Substitutions in a minibinder against a Bacillaceae DUF669 domain-containing protein

The starting design was a 94-residue minibinder that laid its second and fifth helices against strands and loops of the target, a DUF669 domain-containing protein from Bacillaceae. All structures and binding outcomes described here were predicted by computer, and none was measured.

Target sequence, possibly a single domain of the protein: MADIKTEVQSIRDFVAPELPGATFKLQNMPDTYKAAELVIELVGSKAGTETASSYRIDQTYQLVYFGTSKLDCLTKMQAIERLLNDKQMIPLGARYLRIGSFSLSQSFKTETTGVFAVIGMLEAEIRETRTYVAYEPINNLETDTTVFTEEDE

Starting binder sequence: NNFLKKSGLSKQGAQAVAFMTQNFIRRYRKRAKKTKDKKLKKEFKKIARAFQAYYDDPKLYKDLKKVVKKTKNKKVKKSVQKLISEMDDVMKNQ

Structure prediction before any mutation:
Amino acid sequence: MADIKTEVQSIRDFVAPELPGATFKLQNMPDTYKAAELVIELVGSKAGTETASSYRIDQTYQLVYFGTSKLDCLTKMQAIERLLNDKQMIPLGARYLRIGSFSLSQSFKTETTGVFAVIGMLEAEIRETRTYVAYEPINNLETDTTVFTEEDE
Amino acid sequence: NNFLKKSGLSKQGAQAVAFMTQNFIRRYRKRAKKTKDKKLKKEFKKIARAFQAYYDDPKLYKDLKKVVKKTKNKKVKKSVQKLISEMDDVMKNQ
């Protein structure tokens, strides 16, 4: 399993320039909402074999932006939508979150007075290399020579 | 996703209603665990169960509304009716 903390941190760092002044919560949906805040959570994960030496992890992330109006929420999340469709990849250390899709919900008024929301669902994949067992090589006494041990007796 | 497929709502509307429902369930279950008032605890649990039933089977929306209507605590009833109103608004505007 990829490191969930690193994944949601990378998504935050990638989208933060589109949301100047916003605060972020990672894997922690609050009970009371606050405007100008984006909450990012991994909400689904599926692993599968891609090759004998690699596998893929299909990740579903939920991005919820809380804003001051329905238009505020849509405007902010449409900027993120455009960024994600334009770039198609989010850096993840030496690897990438490869974006499959990003879709937005209808905007809605929350039960927190004066706070509205739009939900974005990010489908992305990570490709991982399988760990294999390496056998320790037979260490010849310097080689030709080396293999003196095997042939001495 | 069962709710998204079964709700009869647009994908965009279903996502919004699902979010409202799931987070409301989480909050009310948490409140039920924390409250020492026995009557209020039972009321939070009853409301959370009704929302969970709706989430599992969207045909039960009318039954959810009946549970909300019968809620005795005025503050709780007002809060839940506000959420129902926002859910209705999403459903109306899809």
């Amino acid at each position: 399993m990829a490191d969930i903390k690193t994944e949601v941190q990378s998504i935050r760092d990638f989208v933060a320039p589109e949301l100047p002044g916003a605060t972020f919560k990672l894997q922690n949906m609050p009970d009371t909402y606050k405007a100008a805040e984006l909450v990012i959570e991994l909400v689904g994960s599926k692993a599968g074999t891609e090759t004998a030496s690699s596998y893929r992890i299909d990740q579903t992330y939920q991005l919820v932006y809380f804003g001051t109006s329905k238009l505020d929420c849509l405007t902010k999340m449409q900027a993120i939508e455009r960024l994600l469709n334009d770039k198609q990849m989010i850096p993840l250390g030496a690897r990438y979150l490869r974006i499959g899709s990003f879709s937005l919900s209808q905007s809605f008024k929350t039960e927190t007075t004066g706070v509205f929301a739009v939900i974005g669902m990010l489908e992305a994949e990570i490709r991982e290399t399988r760990t294999y067992v390496a056998y320790e090589p037979i260490n010849n006494l310097e080689t030709d020579t080396t293999v003196f041990t095997e042939e001495d007796e | 996703n069962n709710f998204l497929k079964k709700s009869g709502l647009s994908k965009q509307g279903a996502q919004a209603v699902a979010f409202m429902t799931q987070n409301f369930i989480r909050r009310y279950r948490k409140r039920a665990k924390k409250t020492k008032d026995k009557k209020l605890k039972k009321e939070f649990k009853k409301i959370a169960r009704a929302f969970q039933a709706y989430y599992d089977d969207p045909k039960l929306y009318k039954d959810l509304k009946k549970v909300v209507k019968k809620t005795k605590n005025k503050k709780v009833k007002k809060s839940v009716q506000k959420l129902i109103s926002e859910m209705d608004d999403v459903m109306k505007n899809q």

In binder helix 2, Phe19 rested among target Met29, Tyr33, Val64, Phe66, Phe108 and Ile119. Binder Ala16 and Met20 also met target Phe108, and binder Gln12 shared a backbone hydrogen bond with target Gln106. Farther along, binder Arg26, Arg27 and Lys30 faced the acidic target residues Asp31 and Glu111. Helix 5 reached target Lys70, Gln106, Lys109 and Thr113. Each mutant was made from, and compared with, the best design up to that point, termed the template.

M20W replaced a methionine that lay against target Phe108. The model indicated a weaker interface, and the template was retained. The tryptophan added contacts with target Tyr33, Thr110 and Ala117, but binder Phe19 lost target Phe66. The bulky ring may have disturbed neighbouring packing.

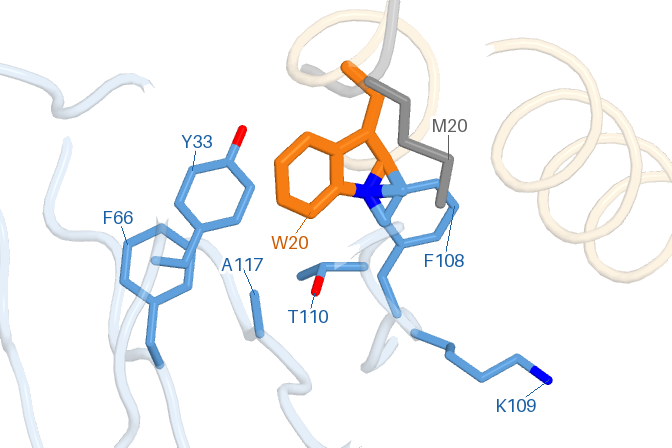
M20W near target Tyr33, Phe108, Thr110 and Ala117, with the old side chain in gray, the new one in orange and target residues in blue. Here and below, any dashes link polar atoms that lie close in one sampled model; only those that persist from model to model count as bonds in the text.

F19G removed the ring seated among target Met29, Val64, Phe108, Ile119 and their neighbours. After this substitution, the binder showed a large loss in predicted affinity. Glycine only grazed target Gln62 and Ile119, presumably leaving the hydrophobic patch unfilled, and may also have loosened the helix.

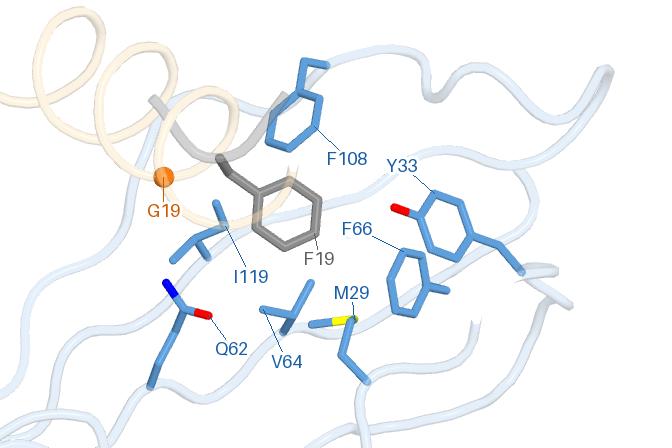
F19G with target Met29, Tyr33, Val64, Phe66, Phe108 and Ile119.

K11A shortened a lysine that just reached target Ser103. The prediction was no gain and no loss, so the template stood. Alanine had no persistent target contact, while binder Gln15 engaged target Ser105. The lysine apparently contributed little.

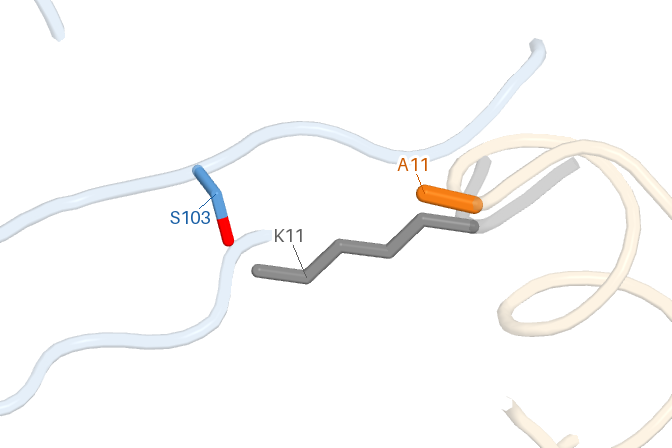
K11A beside target Ser103.

G13A and D89E were made together, at a glycine in marginal contact with target Gln106 and an aspartate paired with target Lys70. This mutant was predicted to be a stronger binder and became the template. Ala13 remained marginal, Glu89 only brushed target Lys70, and binder Glu86 gained a hydrogen bond to the backbone of target Lys109. Both new residues favor helices more than those they replaced, a plausible explanation, although neither was tested alone.

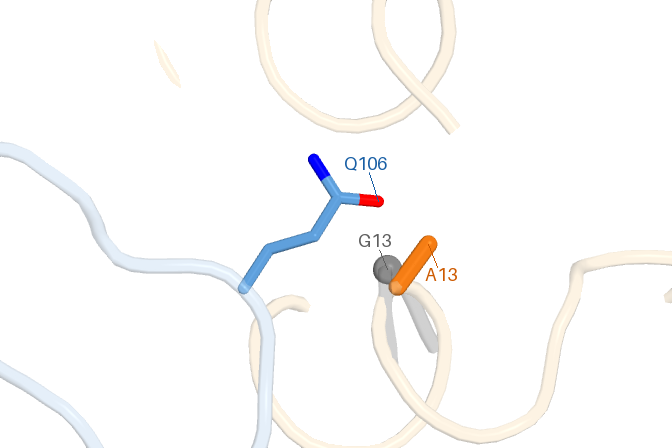
G13A beside target Gln106.

A16P changed an alanine resting on target Phe108. The mutant likely ranked alongside the template as a binder and was not carried forward. Proline touched target Ser105 as well as Phe108, and binder Phe19 picked up target Tyr33 and Phe66. The added packing may have offset the usual cost of proline in a helix.

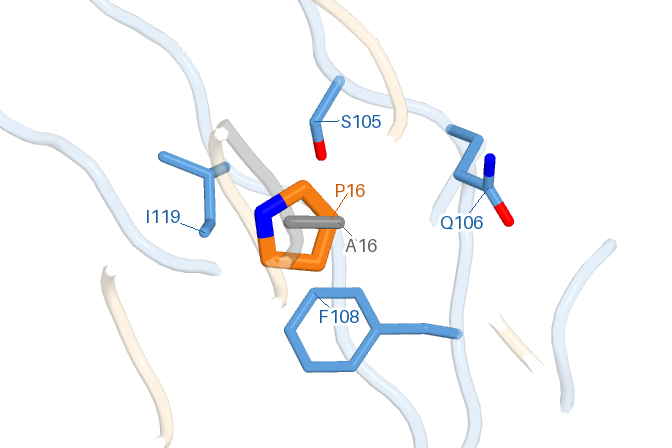
A16P with target Ser105, Gln106, Phe108 and Ile119.

R27N and V90H replaced an arginine salt-bridged to target Glu111 and a valine whose backbone bonded to target Gln106. In modelled binding, the mutant fell far short of the template. Asn27 scarcely reached target Asp31 and Glu111, whereas His90 hydrogen-bonded to target Gln106 and lay against Phe108. Loss of the charge pair was a likely contributor, but a poor fit of the histidine could not be excluded.

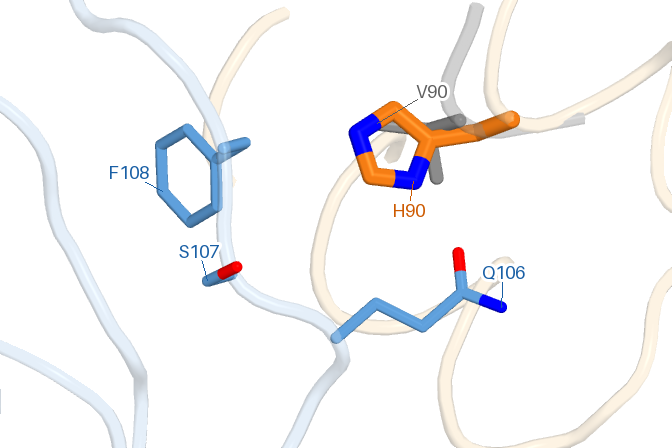
V90H with target Gln106, Ser107 and Phe108.

Q94V altered the binder's last residue, which lightly touched target Gln106. According to the model, the substitution weakened the interface, and it was set aside. Valine made no lasting target contact. A polar residue may suit this chain end better, but the contacts offered little explanation.

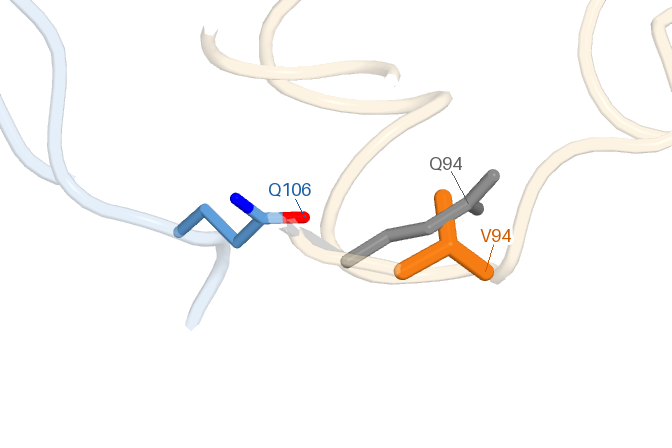
Q94V beside target Gln106.

Q12T and N93T changed a glutamine that met target Ser105 and the Gln106 backbone, and an asparagine at the edge of target Gln106. Predicted affinity fell relative to the template. Thr12 nevertheless kept the backbone hydrogen bond, and Thr93 gained a hydrogen bond to target Gln106, so the contacts did not explain the loss. A beta-branched side chain may have fitted poorly at either helical site.

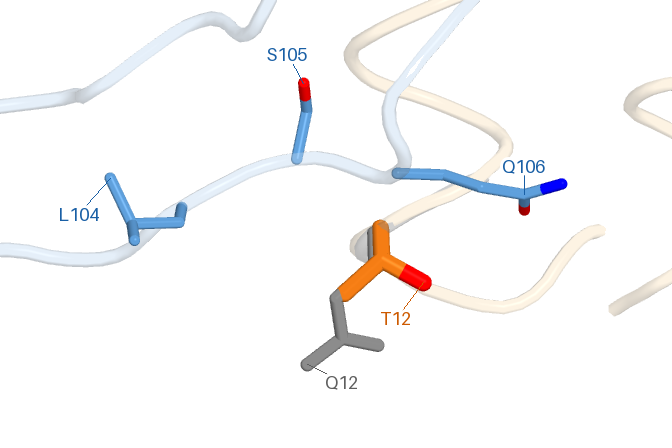
Q12T with target Leu104, Ser105 and Gln106.

F19R exchanged the ring contacting target Met29, Val64, Phe108 and Ile119 for a long, basic side chain. The mutant was predicted to bind far worse and was dropped. Arginine formed a salt bridge with target Glu41 and a hydrogen bond with Gln62, and still touched Phe108 and Ile119, but no longer covered Met29 or Val64. Polar contacts at the rim apparently could not replace aromatic packing within the patch.

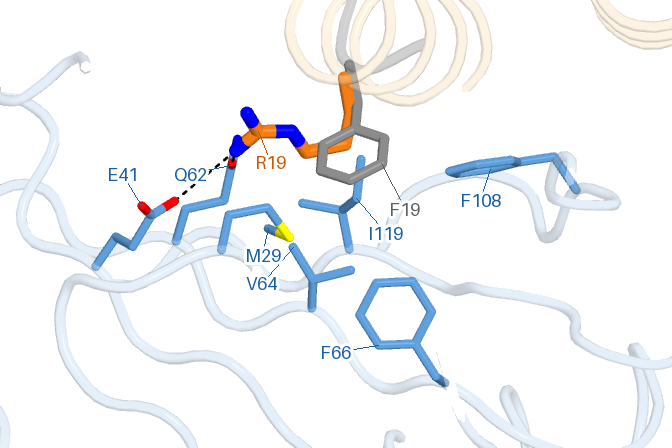
F19R with target Met29, Glu41, Gln62, Val64, Phe108 and Ile119.

E86A trimmed a glutamate that paired with target Lys70, lay against Phe108 and Lys109, and bonded to the Lys109 backbone. The mutant was computed to be a stronger binder than the template and replaced it. Ala86 kept only the packing against target Lys109. Elsewhere, binder Asn23 gained a hydrogen bond to target Tyr33, and the salt bridge with target Asp31 passed from binder Lys30 to Arg27. Alanine may have steadied the helix and avoided the cost of partly burying a charge.

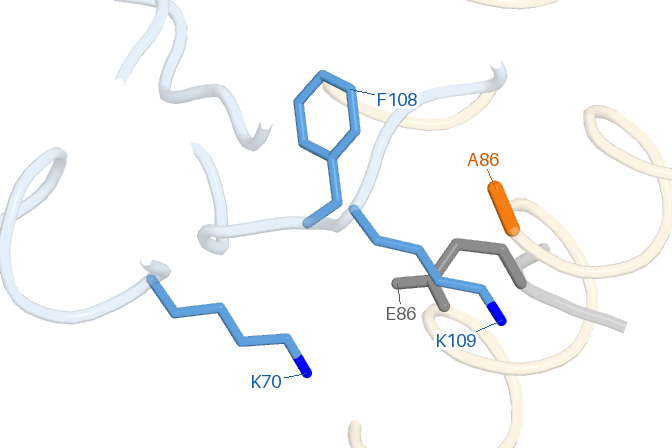
E86A with target Lys70, Phe108 and Lys109.

S79T added a methyl group to a serine in glancing contact with target Glu111. With it, the binder ranked above the template in predicted binding, and the substitution was kept. Threonine touched target Glu111 just as lightly, and the only new contact was a distant hydrogen bond from binder Gln15 to target Ser103. The local contacts did not account for the gain.

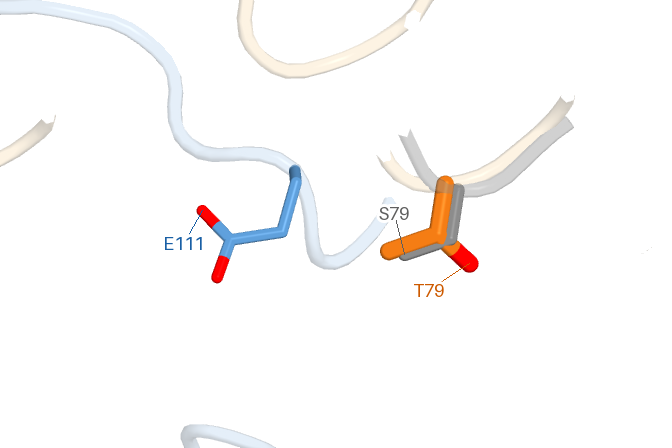
S79T beside target Glu111.

F19L put an aliphatic side chain in place of the ring, which in this template met target Met29, Gln62, Val64, Phe108 and Ile119. The mutant greatly underperformed the template in predicted binding. Leucine retained only target Val64 and Ile119, and binder Gln12 lost its backbone bond to target Gln106 while gaining a bond to the Leu104 backbone. Hydrophobicity alone seemed insufficient, probably because leucine could not span the patch as the flat ring did.

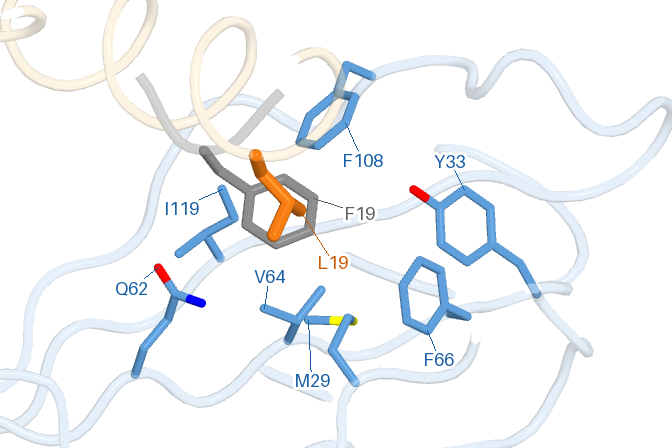
F19L with target Met29, Gln62, Val64, Phe108 and Ile119.

Q15R replaced a glutamine that hydrogen-bonded to target Ser103 and rested on Ser105. The model left the interface about as strong as before, and the template was unchanged. Arginine lay along target Ser105, Ile119 and Met121, while binder Arg26 lost its salt bridge with target Glu41. Broader packing may have balanced the lost polar contacts.

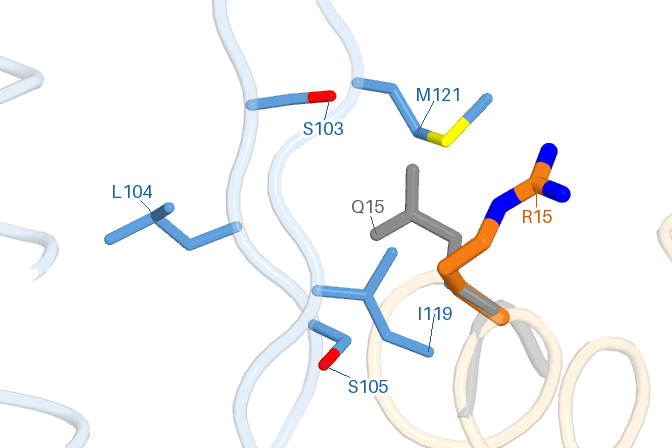
Q15R with target Ser103, Ser105, Ile119 and Met121.

R29L changed a helix 2 arginine that had no stable contact with the target. The binder then showed lower predicted affinity than the template. Leucine likewise stayed clear of the target, but binder Gln15 lost its bond to target Ser103, and binder Phe24 drew away from target Glu111. The effect was presumably indirect, perhaps reflecting reduced positive charge or an exposed hydrophobic group.

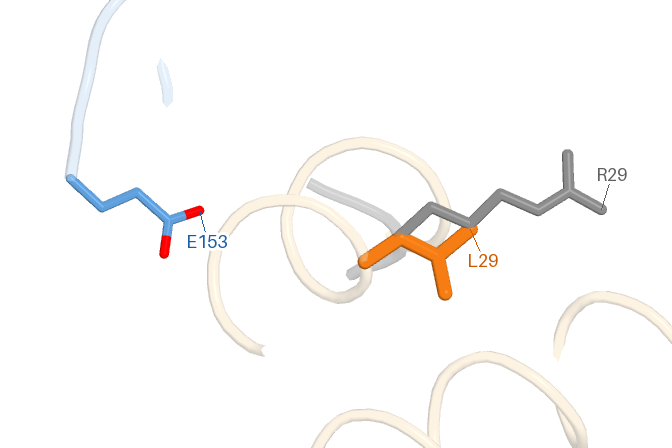
R29L with target Glu153.

Q15L and R26S together replaced the glutamine bonded to target Ser103 and the arginine paired with target Glu41. Neither gain nor loss was predicted, and the pair was not adopted. Leu15 sat against target Ser103, Ser105 and Met121, while Ser26 had no regular partner. Either the two polar contacts mattered little or the leucine's packing compensated for them.

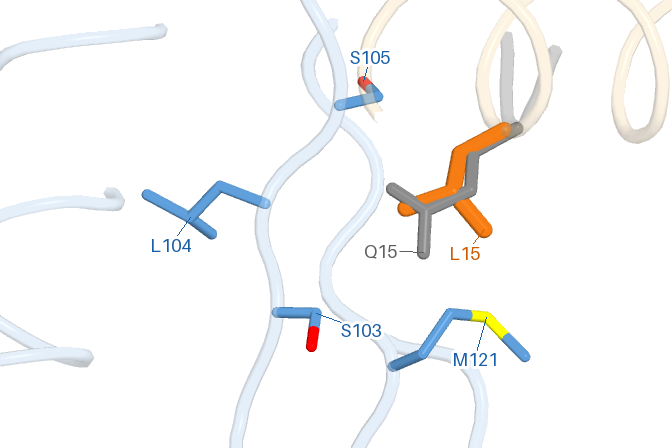
Q15L with target Ser103, Leu104, Ser105 and Met121.

The best design overall carried G13A, S79T, E86A and D89E. It ranked far above the starting design in predicted binding, and its interface was modelled with confidence.

Final binder sequence: NNFLKKSGLSKQAAQAVAFMTQNFIRRYRKRAKKTKDKKLKKEFKKIARAFQAYYDDPKLYKDLKKVVKKTKNKKVKKTVQKLISAMDEVMKNQ

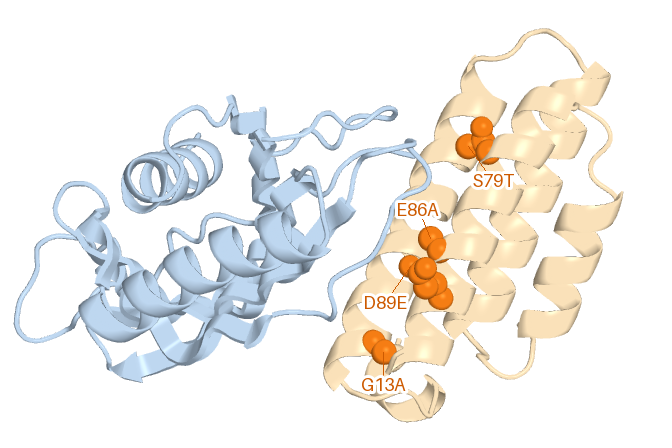
The final complex, with the target in pale blue, the binder in pale orange and side chains that differ from the start as orange spheres.

For this target, the predictions favored above all a phenylalanine at binder position 19, spanning target Met29, Val64, Phe108 and Ile119; glycine, arginine and leucine all fared far worse. Nearby, they favored a compact residue at position 16 and methionine over tryptophan at 20, both against target Phe108, with binder Gln12 and Val90 holding target Gln106 through their backbones. Binder Arg27 supplied a long, positive side chain between target Asp31 and Glu111, although positions 12, 27 and 90 were varied only in double mutants.

The predictions also preferred alanine to glutamate at binder position 86, threonine to serine at 79, and Ala13 with Glu89 as a pair. Positions 11 and 15 tolerated change, as did 26 alongside Leu15. They disfavored hydrophobic replacements for binder Arg29 and Gln94, the paired threonines at 12 and 93, and especially Asn27 combined with His90.